# Mutating a nanobody against a phosphopantetheine attachment site

The starting design is a nanobody (VHH) that the model cannot place on its target with any certainty. That target is a phosphopantetheine attachment site from Streptosporangiaceae, possibly one domain of a larger protein. All structures and binding effects here are computed, not measured.

Target sequence: MSKDLSQEKVVEGLTGFVRERFLSGDGTGFDEHTPLLAWGILTSLNSAILLNHIAREYGVAVPMERVDEVSFRDVRSIAAMICESAETTA

Starting nanobody: EVQLVESGGGLVQPGGSLTLSCAASGFTSSDDLMAWYRQAPGKKRELVAYILDVGVPDYMKSVKGRFTISRDNAKNSVYLQMNSLRAEDTAVYYCAADDYYEREVYWGQGTLVTVSS

Here is the predicted structure of the unmutated complex.
Amino acid sequence: MSKDLSQEKVVEGLTGFVRERFLSGDGTGFDEHTPLLAWGILTSLNSAILLNHIAREYGVAVPMERVDEVSFRDVRSIAAMICESAETTA
Amino acid sequence: EVQLVESGGGLVQPGGSLTLSCAASGFTSSDDLMAWYRQAPGKKRELVAYILDVGVPDYMKSVKGRFTISRDNAKNSVYLQMNSLRAEDTAVYYCAADDYYEREVYWGQGTLVTVSS
Repeated sequence: MSKDLSQEKVVEGLTGFVRERFLSGDGTGFDEHTPLLAWGILTSLNSAILLNHIAREYGVAVPMERVDEVSFRDVRSIAAMICESAETTA
Repeated sequence: EVQLVESGGGLVQPGGSLTLSCAASGFTSSDDLMAWYRQAPGKKRELVAYILDVGVPDYMKSVKGRFTISRDNAKNSVYLQMNSLRAEDTAVYYCAADDYYEREVYWGQGTLVTVSS
């Protein structure tokens, strides 16, 4: 239970960021499982903006090569990657 | 008014080098993400390289090791050093800036790079 708390915080934070920044605050039908790349939410520009946000907010410098249909499929996938990356810096 | 002006494009042979410059005016915030995009004929605009507002650069896979993005905040400019150019690098190259706090994205007019054997 407590082991996943920081991932859930990251999920909530990213969901809010995508809603506010890429959806103009209108998150109708959007959640942490919504396909970001397939639905066109993450364009090449939005991806760079998101990577900058992740670096500023979570201290994780995500390589651009990680922006793919596996790691960036949805918010939950991104959150898992962020938490994994933060763990390996210790 | 915010303007981004690209320069340095031109015709070059495969294996050659070019340096693109982007001069910004109308904003001086170091909080901006600066990036280079390119658009080849008939293709969608794609991200080439960016430099985070904290100064960390990154690149698309096909240009990593060949291109270098850099930033000179004193000159309010960003640069793209392109080495070992290939035919597939032929495109119009655009400078872009994302103002993190204003939530505004600015684009330049583009500079054409042609790599022709």

Residues are numbered sequentially along each chain, not by an antibody scheme, and CDR1, CDR2 and CDR3 are the nanobody's three variable loops. Each variant is made from the best design so far and compared with it.

1. Mutating aspartate 53 to threonine in CDR2 makes the nanobody far more likely to bind, by the model. A well-defined complex appears, in which Thr53 hydrogen-bonds to target Asn52 through both backbone and side chain and rests against target Arg56. Threonine offers a hydroxyl that can donate a hydrogen bond and a methyl group for packing, which may suit this spot better than a carboxylate. The mutation is carried forward.

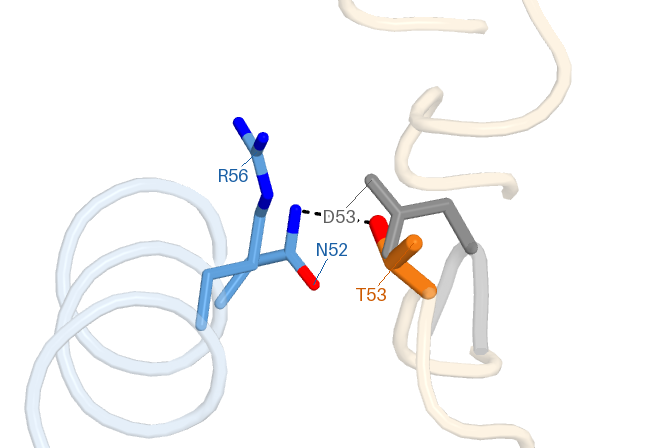
Aspartate 53 (gray) to threonine (orange), with target Asn52 and Arg56 in blue. The close-ups each come from a single predicted structure, whose polar contacts are dashed; only those that persist from model to model count as bonds in the text.

2. With aspartate 98 to threonine in CDR3, predicted binding becomes far less likely. Asp98 forms a salt bridge with target Arg21 and lies against target Ile49, whereas the threonine variant has no reliable placement. A neutral side chain cannot supply that charge pair, which may be part of the cost. Asp98 stays.

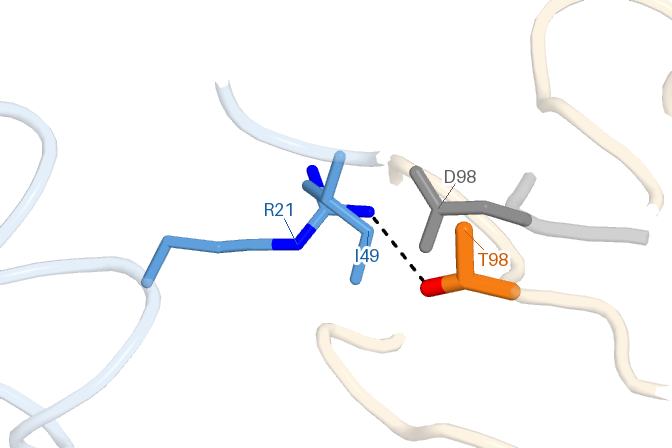
Aspartate 98 to threonine, with target Arg21 and Ile49.

3. Serine 29 to phenylalanine in CDR1 and glutamate 102 to arginine in CDR3 together make binding more likely, by the model. Neither position touches the target consistently before or after, so the contacts do not explain the gain, and neither mutation can be credited alone. Both are carried forward.

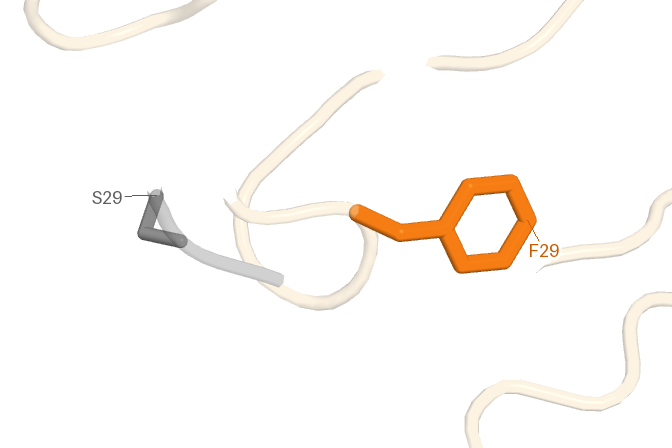
Serine 29 to phenylalanine, with the old binder laid onto the new pose and no target residue near enough to draw.

4. Changing aspartate 58 to isoleucine in CDR2 leaves the design far less likely to bind in the model. Asp58 accepts a hydrogen bond from the backbone of target Met64. Isoleucine's hydrocarbon side chain cannot do so, which may contribute to the loss of a well-defined complex. The mutation is dropped.

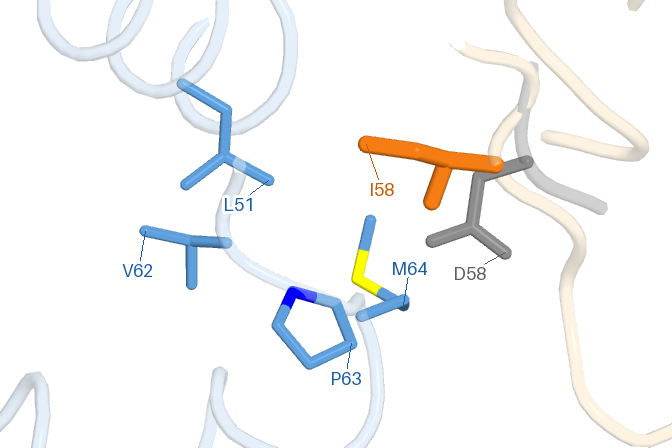
Aspartate 58 to isoleucine, with target Leu51, Val62, Pro63 and Met64.

5. This variant combines leucine 52 to lysine in CDR2 with tyrosine 100 to phenylalanine in CDR3, and the model finds it far less likely to bind. Binder Leu52 lies against target Asn52, while Tyr100 hydrogen-bonds to target His53 and Glu57 and leans on His53 and Arg56. Afterwards the nanobody's placement is uncertain. The added charge, the missing hydroxyl or both could be responsible, and neither mutation is kept.

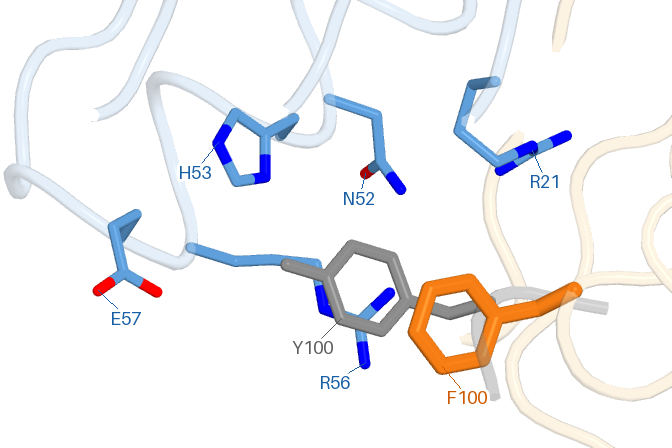
Tyrosine 100 to phenylalanine, with target Arg21, Asn52, His53, Arg56 and Glu57.

6. Aspartate 58 to asparagine, paired with arginine 103 to lysine in CDR3, makes predicted binding far less likely. Beforehand, Asp58 bonds to the backbone of target Met64, and Arg103 forms a salt bridge with target Glu20 while lying against Arg21. Both substitutions look conservative, yet the model no longer settles on a complex. This pair alone cannot separate their effects, and both are discarded.

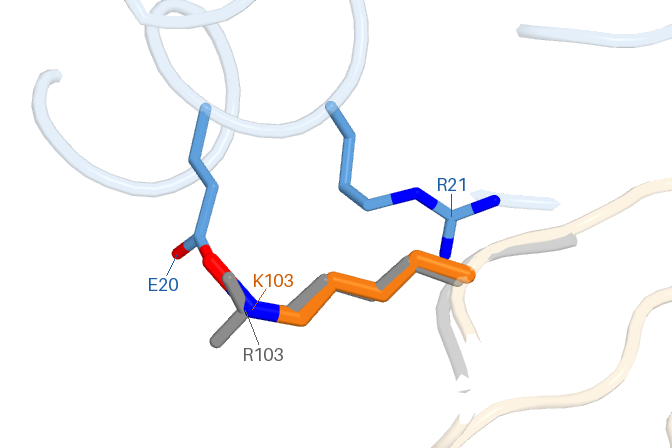
Arginine 103 to lysine, with target Glu20 and Arg21.

7. The variant carrying aspartate 98 to leucine is far less likely to bind, by the model, and has no dependable placement. Leucine could in principle preserve the contact with target Ile49, but it cannot form the salt bridge with target Arg21. Hydrophobic surface appears to be no substitute for aspartate here, so Asp98 remains.

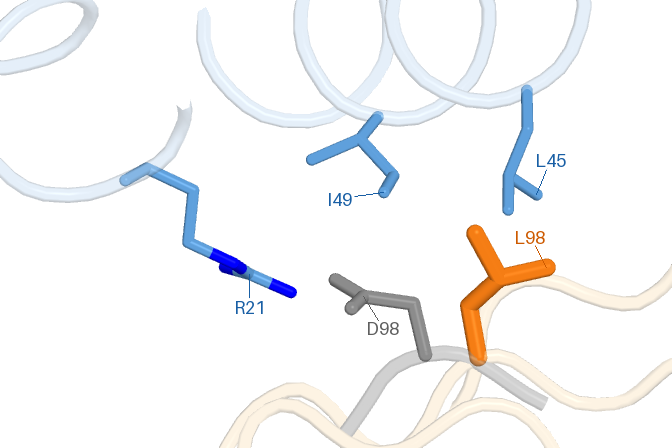
Aspartate 98 to leucine, with target Arg21, Leu45 and Ile49.

8. After tyrosine 100 to glutamate, the modelled likelihood of binding is about the same. Glu100 keeps a hydrogen bond to target His53 and gives up the one to Glu57, but it touches target Phe17 and forms a salt bridge with Arg56. That arginine also gains a backbone hydrogen bond with binder Asp31 and loses its bond to binder Tyr101. The exchanges seem to balance, and the best design so far retains tyrosine.

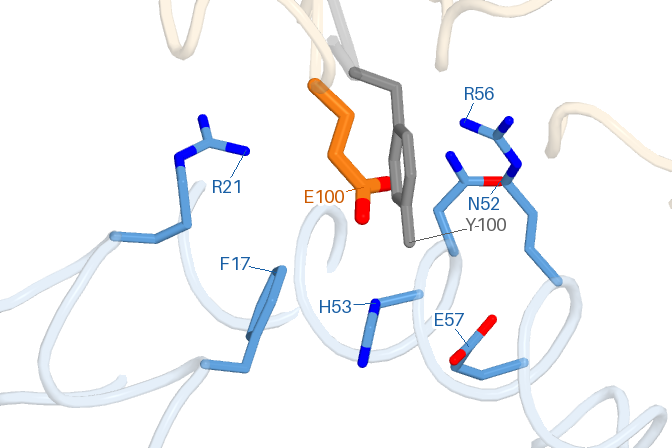
Tyrosine 100 to glutamate, with target Phe17, Arg21, Asn52, His53, Arg56 and Glu57.

9. On its own, aspartate 58 to asparagine makes the design far less likely to bind in the model. The complex again becomes uncertain, so this mutation is enough to account for variant 6, leaving the effect of Lys103 unknown. Asparagine has nearly the same shape and can still accept a hydrogen bond, which suggests that aspartate's charge matters at the backbone of target Met64. Asp58 is retained.

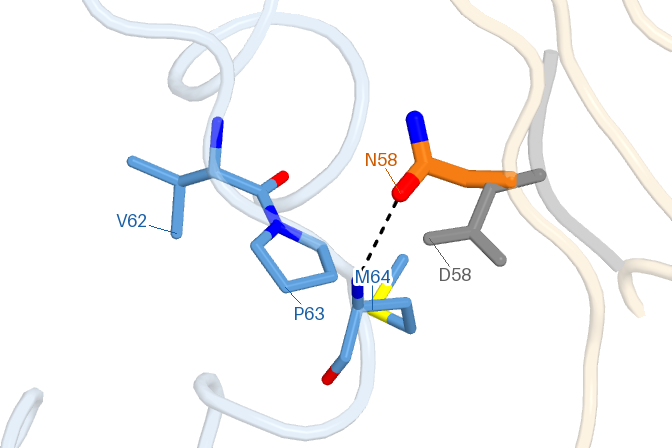
Aspartate 58 to asparagine, with target Val62, Pro63 and Met64.

10. Leucine 33 to isoleucine in CDR1 comes with arginine 103 to tryptophan, and binding is predicted to be far less likely. Leu33 nestles against target Ala48, Ile49 and Asn52, and Arg103 pairs with target Glu20, but the variant finds no convincing position. Branching closer to the backbone might spoil the fit at 33, or the bulky indole might crowd 103. The causes are not separated, and neither mutation is kept.

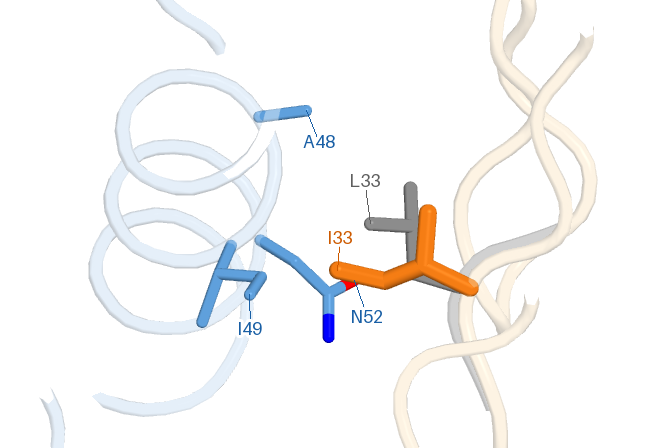
Leucine 33 to isoleucine, with target Ala48, Ile49 and Asn52.

11. Mutating tyrosine 50 to glutamate in CDR2 gives a design far less likely to bind, by the model. The ring lies against target Ala48 and Met64, whereas glutamate only grazes them and Leu51. Binder Asp58 gains contact with target Pro63, but in the nanobody framework Tyr37 loses its hydrogen bonds to target Ser44 and Leu45, and Leu47 loses contact with Ser44. A charge probably suits this nonpolar patch poorly. Tyr50 stays.

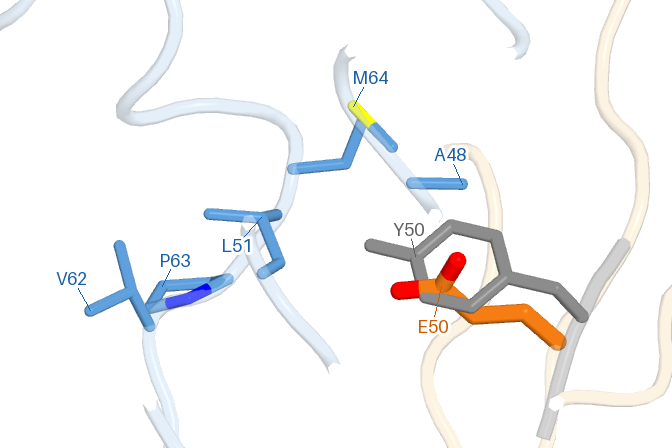
Tyrosine 50 to glutamate, with target Ala48, Leu51, Val62, Pro63 and Met64.

12. With aspartate 31 to leucine in CDR1 and arginine 103 to tyrosine, the model rates binding far less likely. Leu31 has no steady contact in place of the salt bridge to target Arg56, and Tyr103 touches target Arg21 without pairing with Glu20. Binder Asp32 picks up a salt bridge to Arg56 and a hydrogen bond to target Asn52, but binder Tyr37 loses both hydrogen bonds and Thr53 loses its backbone bond. The disturbance seems widespread and cannot be assigned to either mutation. Both are dropped.

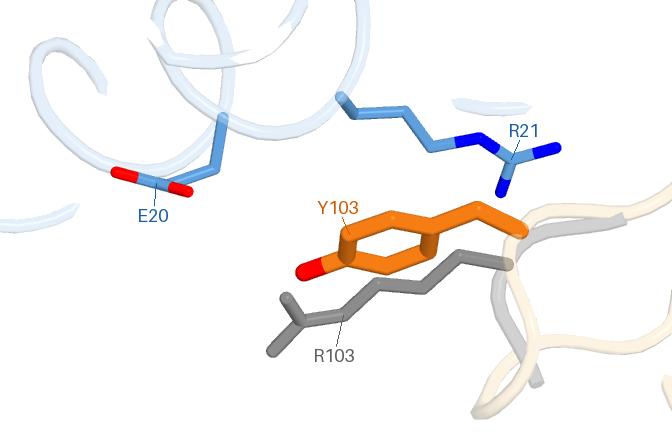
Arginine 103 to tyrosine, with target Glu20 and Arg21.

13. Combining aspartate 98 to valine with arginine 103 to aspartate leaves the nanobody far less likely to bind in the prediction. Val98 still touches target Ile49, and Asp103 takes over the salt bridge to target Arg21, while the pairing with Glu20 disappears. Binder Tyr37 loses its hydrogen bond to target Ser44, and Leu47 its contact there. Moving the negative charge along CDR3 apparently does not reproduce the original arrangement, which is retained.

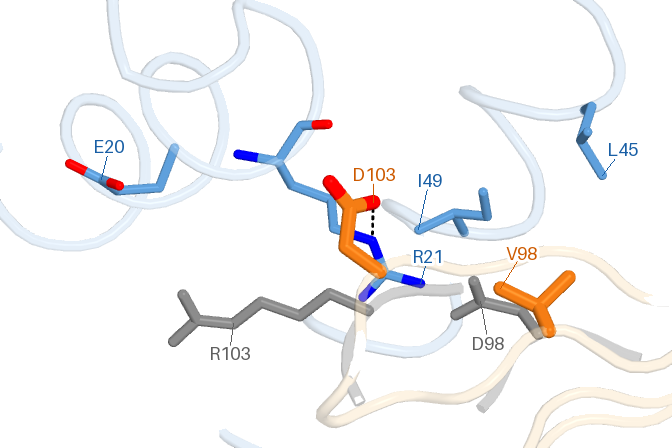
Aspartate 98 to valine and arginine 103 to aspartate, with target Glu20, Arg21, Leu45 and Ile49.

14. Arginine 103 to phenylalanine leaves the design about as likely to bind as before, by the model. The salt bridge to target Glu20 goes, and the ring instead lies against Glu20 and Arg21. Packing seems able to replace that charge pair, so its loss alone is unlikely to explain variants 10, 12 and 13. The best design so far keeps arginine.

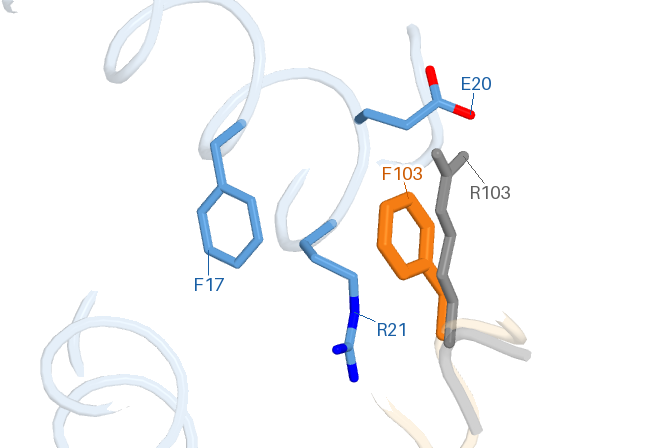
Arginine 103 to phenylalanine, with target Phe17, Glu20 and Arg21.

15. Changing valine 56 to methionine in CDR2 makes predicted binding less likely. Valine touches target Ala61, and the longer methionine reaches Pro63 as well. However, binder Tyr37 loses its hydrogen bond to target Ser44, and Thr53 no longer rests on target Arg56. The extra length may nudge the nanobody away from more useful contacts. Val56 remains.

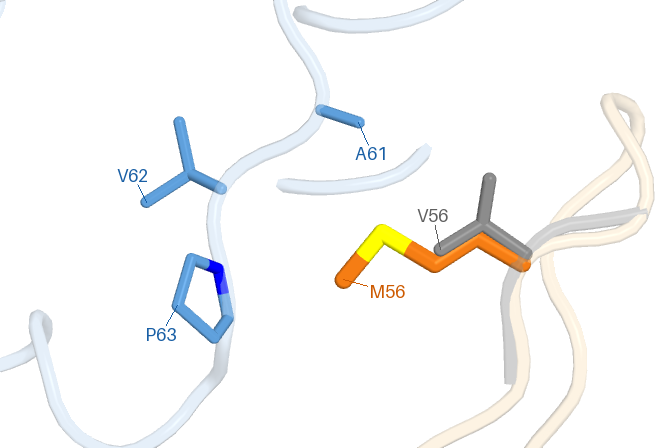
Valine 56 to methionine, with target Ala61, Val62 and Pro63.

16. The variant with aspartate 32 to alanine in CDR1 is more likely to bind, by the model. Asp32 only brushes target Asn52, and alanine makes no consistent contact, but binder Thr53 gains a hydrogen bond to target Arg56. Removing a little-used carboxylate may let that arginine settle against the threonine. The mutation is carried forward.

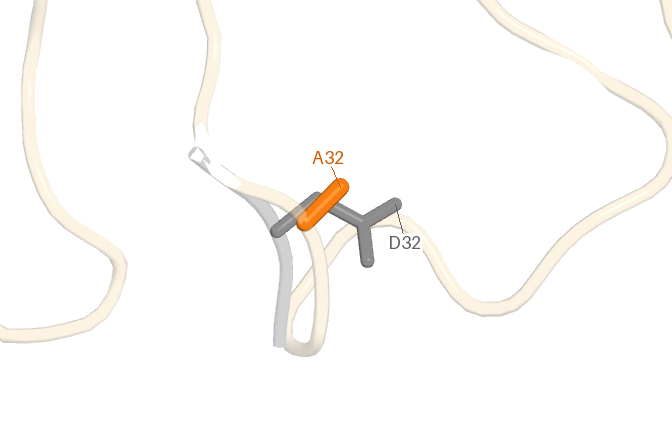
Aspartate 32 to alanine, with no target residue near enough to draw.

17. With aspartate 98 to glutamate, binding is far less likely in the model. Glu98 preserves both the salt bridge to target Arg21 and the contact with Ile49. Elsewhere, binder Arg103 comes close to the like charge of Arg21, and Tyr37 stops resting on target Leu45. One extra methylene may be enough to distort the surrounding fit, implying that length matters as well as charge. Asp98 stays.

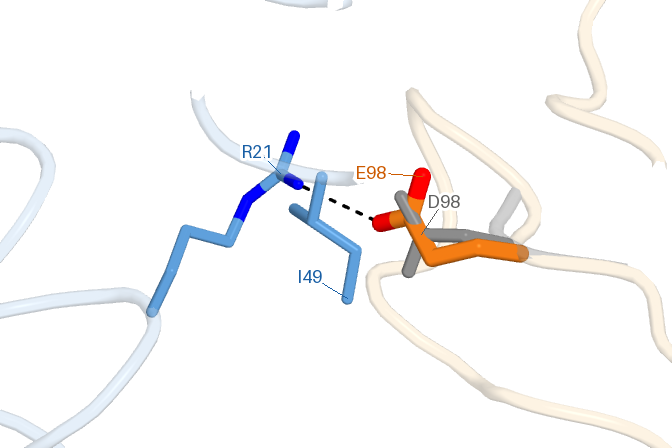
Aspartate 98 to glutamate, with target Arg21 and Ile49.

The best design overall is variant 16, which carries aspartate 53 to threonine, serine 29 to phenylalanine, glutamate 102 to arginine and aspartate 32 to alanine. By the model, it is far more likely to bind than the start, and its interface is predicted with confidence.

Final nanobody: EVQLVESGGGLVQPGGSLTLSCAASGFTFSDALMAWYRQAPGKKRELVAYILTVGVPDYMKSVKGRFTISRDNAKNSVYLQMNSLRAEDTAVYYCAADDYYRREVYWGQGTLVTVSS

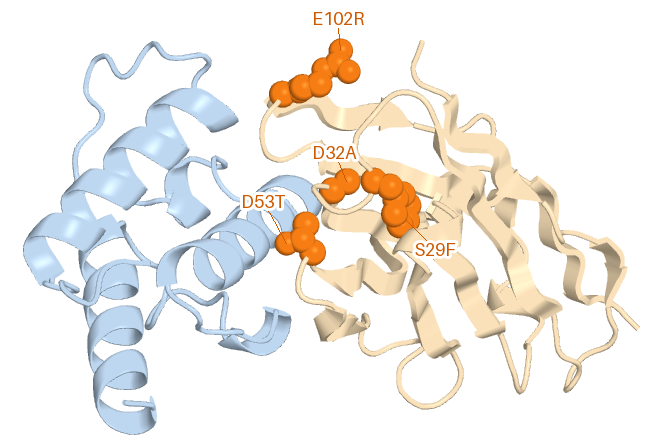
The whole final complex, with the target pale blue, the binder pale orange and the side chains that differ from the start as orange spheres.

Against this target, the predictions favor three short polar side chains on the binder: Thr53 at target Asn52 and Arg56, Asp58 at the backbone of target Met64, and Asp98 at target Arg21. Even close relatives fare poorly at the two aspartates, whether asparagine at 58 or glutamate at 98.

Around them, the predictions favor nonpolar packing, with the ring of Tyr50 on target Ala48 and Met64 and a compact valine at 56 on Ala61. Binder Leu33 and Leu52 also lie along the target helix bearing Asn52, though neither is mutated alone. The framework takes part too: Tyr37 and Leu47 meet the target around Ser44 and Leu45, and several poorer variants lose contacts there.

There is more predicted freedom at binder position 100, which takes tyrosine or glutamate, and at 103, which takes arginine or phenylalanine. Outside the steady contacts, the model prefers alanine to aspartate at 32 and favors Phe29 and Arg102 as a pair. The changes it argues against are an acid at 50 or 53, a longer side chain at 56 or 98, and removal of the negative charge at 58 or 98.